The target is the UPF0125 protein G3I08_09960 from Ferrovum, or possibly one domain of it: MDVTVVYALPEHQFIRKVRVSDTALIADALAASGVLEKYPDIDWAREAIGVWGRVRSLTTPLRPGDRVEIYRPRQVDPKAQRRSRLKSS

The binder is an antibody Fv, numbered sequentially along each chain, which starts as: VH: QVQLVQSGAEVKKPGASVKVSCKASGYNFKKSYTNWVRQATGQGLEWMGWMYPGFGLTGYAQKFQGRVTMTRNTSISTAYMELSSLRSEDTAVYYCARFVAAFGIVSDDGTDVWGQGTTVTVSS VL: QSVLTQPPSVSAAPGQKVTISCSGSSSIIGRNSVYWYQQLPGTAPKLLIYSNNKRPSGIPDRFSGSKSGTSATLGITGLQTGDEADYYCGTYDVSEGLTFVFGGGTKLTVL

Here is the predicted structure of the unmutated complex.
Amino acid sequence: MDVTVVYALPEHQFIRKVRVSDTALIADALAASGVLEKYPDIDWAREAIGVWGRVRSLTTPLRPGDRVEIYRPRQVDPKAQRRSRLKSS
Amino acid sequence: QVQLVQSGAEVKKPGASVKVSCKASGYNFKKSYTNWVRQATGQGLEWMGWMYPGFGLTGYAQKFQGRVTMTRNTSISTAYMELSSLRSEDTAVYYCARFVAAFGIVSDDGTDVWGQGTTVTVSS
Amino acid sequence: QSVLTQPPSVSAAPGQKVTISCSGSSSIIGRNSVYWYQQLPGTAPKLLIYSNNKRPSGIPDRFSGSKSGTSATLGITGLQTGDEADYYCGTYDVSEGLTFVFGGGTKLTVL
Repeated sequence: MDVTVVYALPEHQFIRKVRVSDTALIADALAASGVLEKYPDIDWAREAIGVWGRVRSLTTPLRPGDRVEIYRPRQVDPKAQRRSRLKSS
Repeated sequence: QVQLVQSGAEVKKPGASVKVSCKASGYNFKKSYTNWVRQATGQGLEWMGWMYPGFGLTGYAQKFQGRVTMTRNTSISTAYMELSSLRSEDTAVYYCARFVAAFGIVSDDGTDVWGQGTTVTVSS
Repeated sequence: QSVLTQPPSVSAAPGQKVTISCSGSSSIIGRNSVYWYQQLPGTAPKLLIYSNNKRPSGIPDRFSGSKSGTSATLGITGLQTGDEADYYCGTYDVSEGLTFVFGGGTKLTVL
């Protein structure tokens, strides 16, 4: 199945369309996208991951066409809280 | 080329802990689940849990929850399984494995990889 | 008891066909992909079939898999003496978190 991985950053977006197995989880889509290599500093224990704006665990099964989003930790702007993740450093 | 190499045999007393290592080579360790499976002599395969190195995620079989800890060191592509409060029933061969299709992206060739096994003997 | 049930043993003559069944609940086999492993004596297991019916590279097409309802089947045709081994099915179990489970195993004897 085909899914899309998105990580929105202040000055650019990471967007990758990946092909994954029918048994794939959110974690597998993230791994296939190259996001681990591009952003090695993400603290996965603290970051929120979602599908179509809803927070999900990394072990959530995927559906065809799913949009996997890496959210930043919440800031004082509630409109942005579920669509972005702040990098750990 | 692609392989998993495990630490050597262990002899332990009841109540002790054992930590088995599993060094990966020839593939992307961070992007692959490492599974742990054990087998007592003359018995079937028993899945213990998985660990996903890139995310530090684990999932344990209910039977081992509270006794097993799976960790990794990604800089040396090594996974670890520690089993505590050992009993004679824990005497088994312990395998690490990369499952090709469970929980993940299927490689083009669809192959799995298994370590050589580590014999752990628990005796008083 | 394993949640996946296999016959404890099967046997057939060289050149013949054998099937090995794997039964479970609809929440396990009915919902999840089935995997088959071969374990030759004194060796680590080897994957034969993944995703119900797909063969890894290097596995001959005389090994086949299928799934229907709550049952999966490994088929082996053209039996050889080297096929004498233990065979395990395995699948996900998402009802208790994301986990994996093996069947009890089936010993194949080639007579």

The site on the target comprises a strand (R19, V20), the following loop (S21 to L25), helical residues between A27 and E37, and the loop residues W44, L58, T59 and P61. All structures and effects on binding described here come from computed models of the complex, and none is measured.

The first mutant is heavy G54D + heavy F55V, in CDR-H2. The starting design cannot be placed reliably on the target, so its residues have no assignable contacts. The mutant scores below it and is also unplaced, leaving no structural explanation.

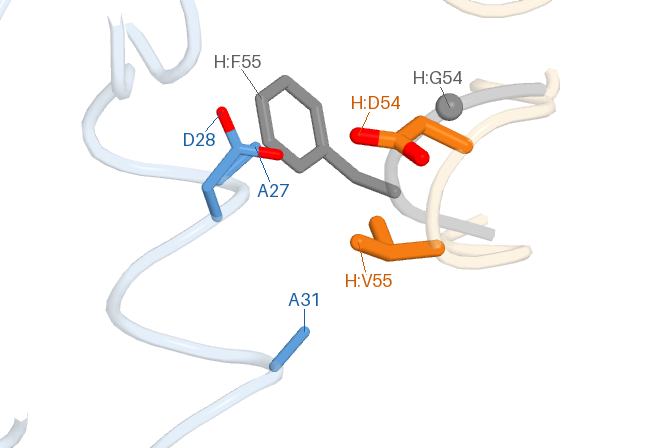
Heavy G54D + heavy F55V near target A27, D28 and A31, with old side chains gray, new ones orange and target residues blue. These views use one predicted model apiece and draw its polar contacts as dashes; the text goes by what most predictions agree on, which may be fewer bonds.

Heavy N28D + heavy G104D puts acidic groups into CDR-H1 and CDR-H3 of the starting design. The pair is predicted to be neutral and is not kept. The binding mode remains uncertain.

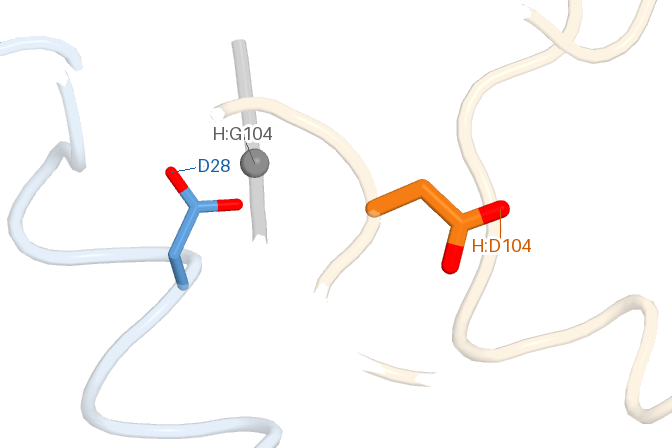
Heavy G104D beside target D28.

Heavy F55V + heavy L57I places two beta-branched side chains in CDR-H2. The calculation disfavors it, again without a dependable model of the contacts.

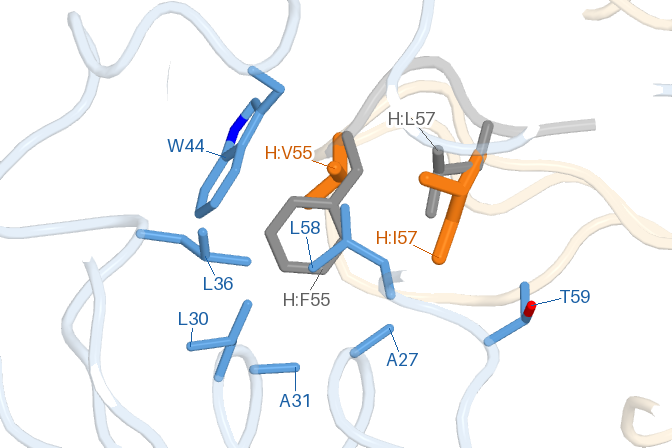
Heavy F55V + heavy L57I with target A27, W44, L58 and T59.

Heavy Y52N + heavy F55L removes two aromatic rings from the same loop. This is computed to be unfavorable, and the complex stays unresolved. All three mutants lacking heavy F55 fall below the start, suggesting that its ring matters.

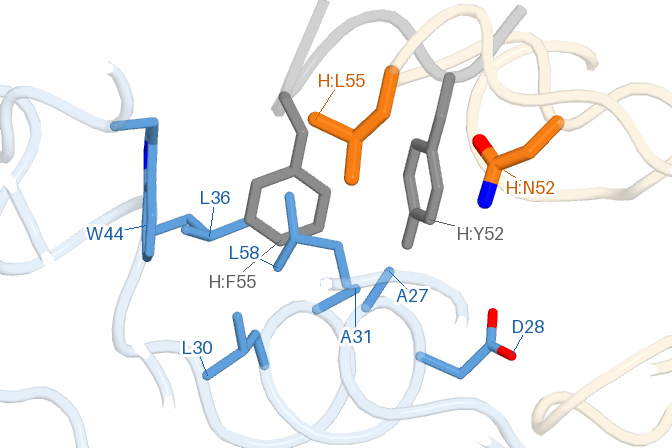
Heavy Y52N + heavy F55L near target A27, D28, L36 and W44.

Heavy A102M + heavy F103G lengthens one CDR-H3 side chain of the starting design and removes its neighbor. The combination is predicted to boost binding and becomes the best design so far. A defined complex now emerges, in which heavy M102 grazes target T23 and the heavy G103 backbone hydrogen-bonds to it. Glycine plausibly lets the main chain approach, although the two changes are not tested separately.

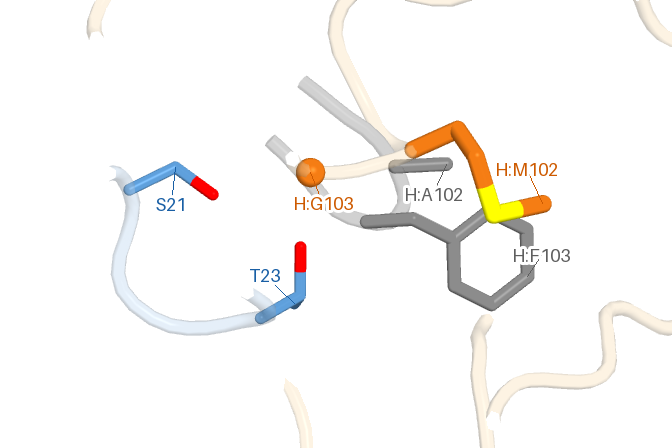
Heavy A102M + heavy F103G with target S21 and T23.

On this background, heavy Y52L + light Y92H replaces tyrosines that rest against target A27 and T23, respectively. The mutant scores above its parent, and both changes are carried forward. Heavy L52 only brushes target A27 and D28, while light H92, in CDR-L3, still meets T23. Heavy G103 loses its bond to target T23, and light V94 its packing with target P61, so the contacts do not explain the gain.

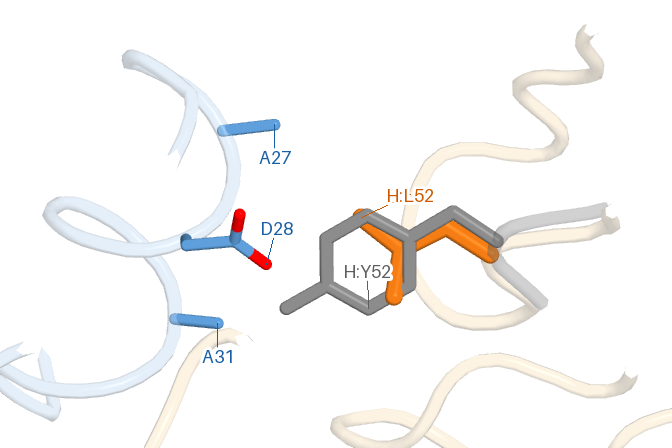
Heavy Y52L near target A27, D28 and A31.

Heavy W50Y + heavy L57S alters two CDR-H2 residues, the first lying against target L25 and the second against target L58 and T59. It is predicted to be strongly deleterious. The binder no longer docks convincingly, probably because smaller, more polar side chains cover this largely nonpolar surface poorly.

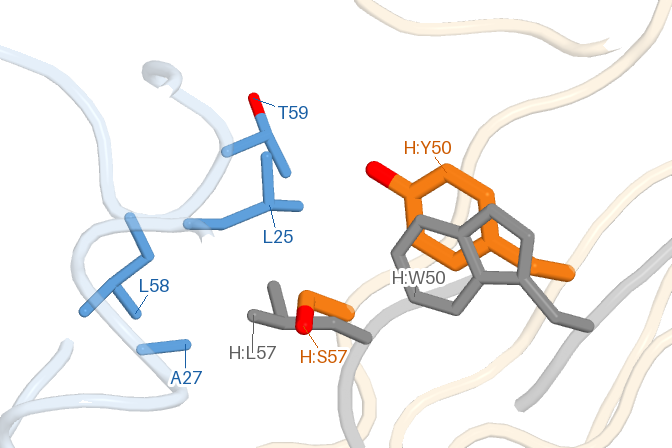
Heavy W50Y + heavy L57S with target L25, L58 and T59.

Next is heavy F55W + heavy G104D. The phenylalanine sits among target A27, L30, L36, W44 and L58, and the glycine shares a main-chain hydrogen bond with target S21. The pair is computed to be unfavorable. Tryptophan keeps those neighbors and bonds to the target A27 backbone, but aspartate loses the S21 bond, and heavy V106 loses its packing with target V20. The cost may therefore lie in CDR-H3, though the larger ring could contribute.

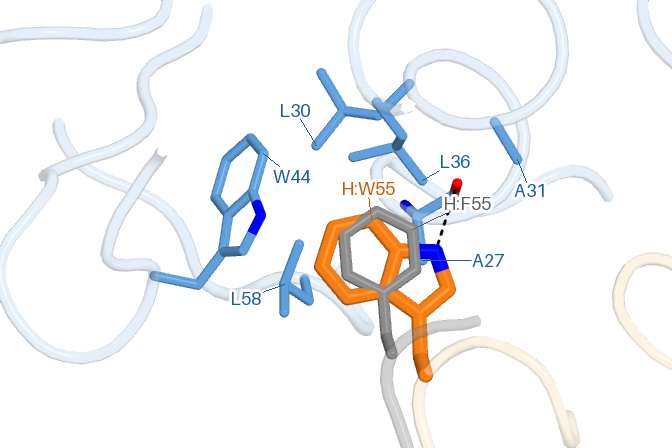
Heavy F55W among target A27, L30, L36, W44 and L58.

Heavy F55P + light L98I changes the same phenylalanine along with a CDR-L3 leucine that contacts target L25. The mutant scores far below the best design so far and has no reliable placement. Proline constrains the backbone and presumably cannot reach across the hydrophobic patch.

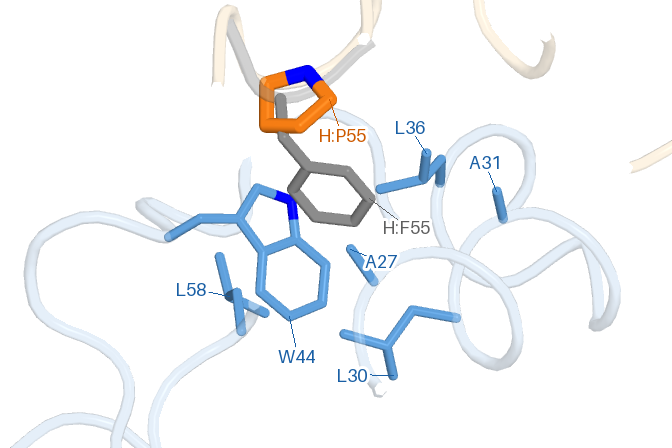
Heavy F55P with target L30, L36, W44 and L58.

Heavy F55V + heavy G103Y shortens the residue on that patch and adds a ring where the glycine backbone bonds to target S21. It is predicted to diminish binding sharply, and the model no longer defines the interface. Lost hydrophobic contact, crowding in CDR-H3 or both could be responsible.

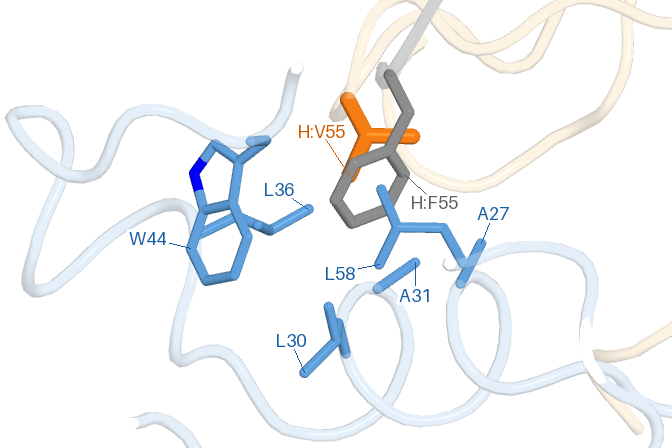
Heavy F55V near target A27, L30, L36 and W44.

Heavy A101G + light H92Y trims a CDR-H3 alanine that grazes target T23 and restores tyrosine where histidine packs against the same threonine. The calculation favors this mutant, which becomes the best design so far. The heavy G101 backbone hydrogen-bonds to target S21 and T23, and the main-chain pairing with S21 shifts from heavy G104 to heavy G103. Light Y92 keeps the T23 contact, while light V94 gains packing with target T23 and P61. Removing a methyl group likely lets the loop settle closer, but the tyrosine may share the credit.

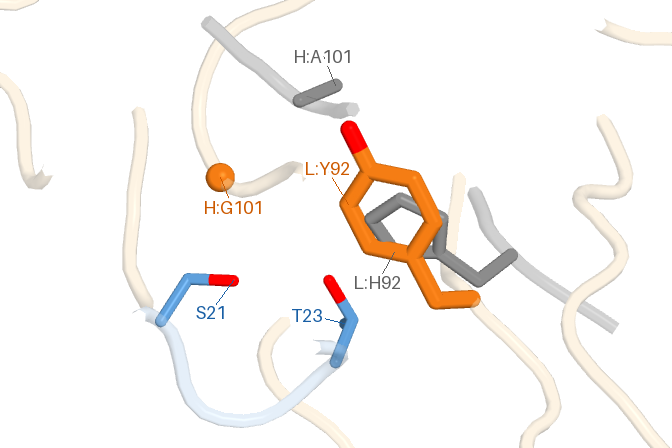
Heavy A101G + light H92Y with target S21 and T23.

Heavy Y33H + light L98N replaces a CDR-H1 tyrosine that packs against and hydrogen-bonds to target D28, and the leucine now touching target T23 and L25. The result is predicted to be deleterious. Histidine preserves the D28 contacts, and asparagine stays on L25 while bonding to the T23 backbone. However, heavy K31 loses its salt bridge to target E37, heavy G103 its main-chain pairing with target S21, and light V94 its packing with target T23. The new polar bond apparently does not repay these losses.

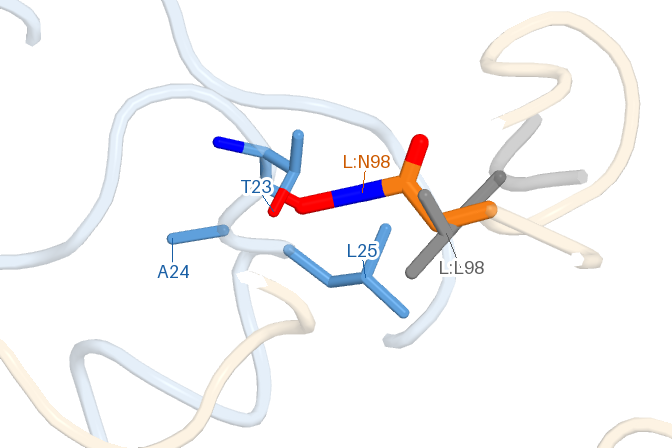
Light L98N beside target T23, A24 and L25.

In heavy G104E + light V94T, the original glycine lightly contacts target R19, V20 and D28, and the valine rests on target T23 and P61. The mutant scores about level with its parent and is not kept. Glutamate reaches target A32, heavy I105 gains packing with target V20, and threonine, similar in shape to valine, keeps its contacts. Both positions seem to tolerate some polarity.

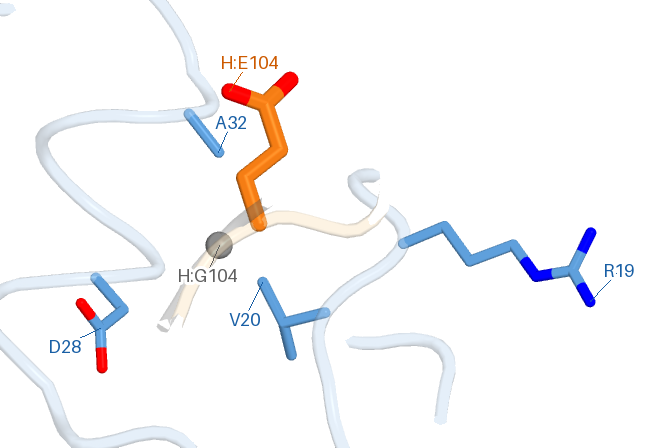
Heavy G104E near target R19, V20, D28 and A32.

Heavy L52K + heavy V106I changes two marginal contacts, the leucine's with target A27 and D28 and the valine's with target V20 and S21. It is computed to be unfavorable. Yet lysine forms a salt bridge with D28 and isoleucine packs more fully, so the contacts alone do not explain the decline. The cost of stripping water from the lysine is one possibility.

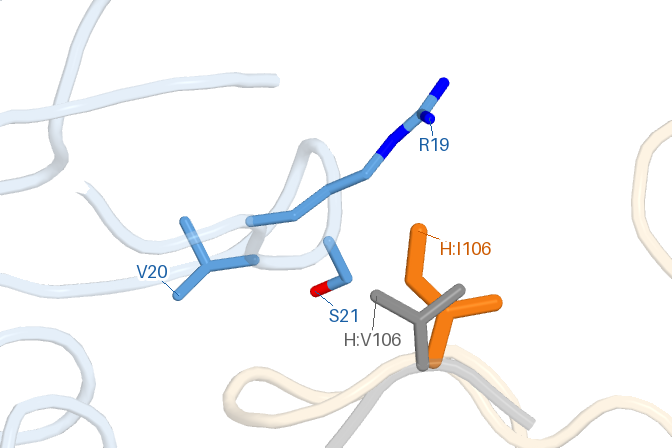
Heavy V106I with target R19, V20 and S21.

Heavy G54V + heavy G104A adds small nonpolar groups to two glycines, the first without a consistent contact and the second skimming target R19, V20 and D28. The pair is predicted to be beneficial and is carried forward. Valine brushes target A31 and L36, and alanine adds a light touch on target A32. Modest extra burial or reduced loop flexibility may account for the gain.

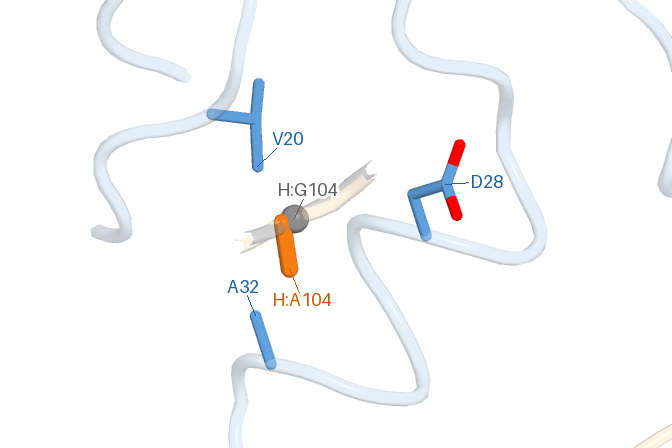
Heavy G104A near target V20, D28 and A32.

Heavy W50S + light V94Q puts polar residues in place of the tryptophan on target L25 and the valine on target T23 and P61. The calculation strongly disfavors it. Serine makes no lasting contact, glutamine only grazes target D22, T23 and P61, and light L98 loses its packing with T23. This target loop appears to need close nonpolar cover.

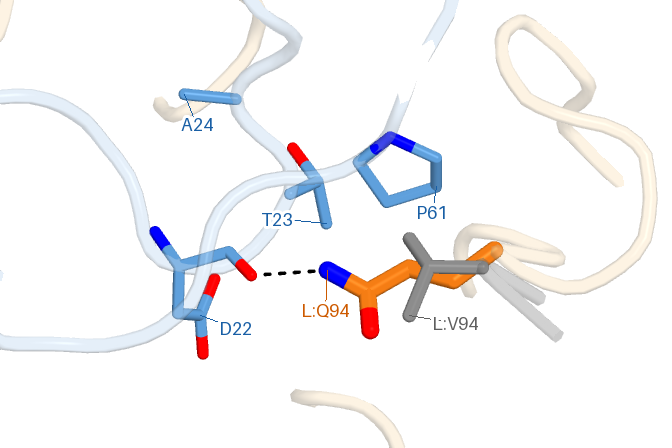
Light V94Q beside target D22, T23, A24 and P61.

Heavy F55K + light V94F replaces the ring on the hydrophobic patch and enlarges the valine on target T23 and P61. It scores far below the best design so far, and no trustworthy arrangement remains. A charge probably suits that patch poorly, and the bulkier light-chain residue may also interfere.

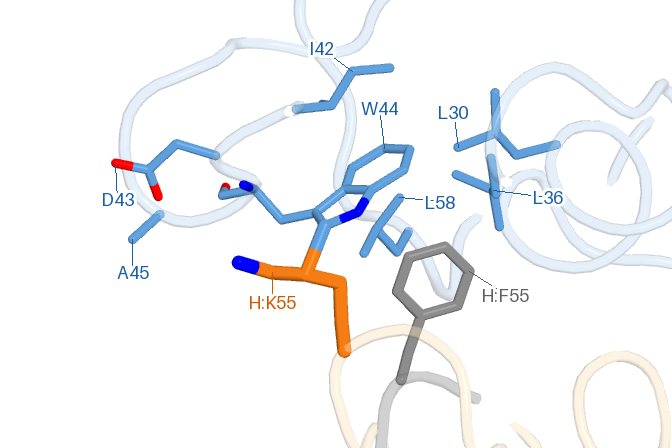
Heavy F55K with target L30, L36, D43, W44 and L58.

The best design overall carries heavy Y52L + G54V + A101G + A102M + F103G + G104A, with the original light chain. It scores far above the start and has a confidently predicted interface: VH: QVQLVQSGAEVKKPGASVKVSCKASGYNFKKSYTNWVRQATGQGLEWMGWMLPVFGLTGYAQKFQGRVTMTRNTSISTAYMELSSLRSEDTAVYYCARFVGMGAIVSDDGTDVWGQGTTVTVSS VL: QSVLTQPPSVSAAPGQKVTISCSGSSSIIGRNSVYWYQQLPGTAPKLLIYSNNKRPSGIPDRFSGSKSGTSATLGITGLQTGDEADYYCGTYDVSEGLTFVFGGGTKLTVL

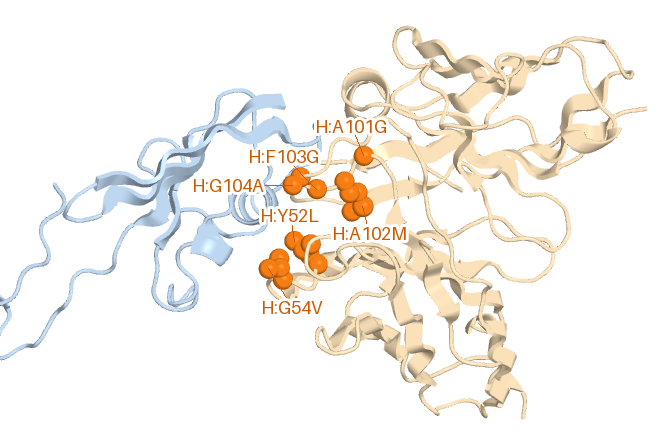
The final complex, with the target pale blue, the binder pale orange and side chains that differ from the start as orange spheres.

For this target, the predictions favor hydrophobic anchors in CDR-H2: heavy F55 among target A27, L30, L36, W44 and L58, heavy W50 on target L25, and heavy L57 on target L58 and T59. Light Y92, V94 and L98 extend the packing over target T23, L25 and P61. Polar contacts come from heavy Y33, a hydrogen-bond donor for target D28, and heavy K31, a positive partner for target E37. In CDR-H3, the models prefer glycine at heavy 101 and 103, whose backbones bond to the target loop at S21 and T23. Small nonpolar residues at heavy 54 and 104 are favored as a pair.

The calculations argue most against replacing heavy F55 or W50, since every such mutant scores below its parent, although each also carries a second change. They also caution against bulk at heavy 103, and against trading nonpolar residues for polar ones merely to add a hydrogen bond or salt bridge.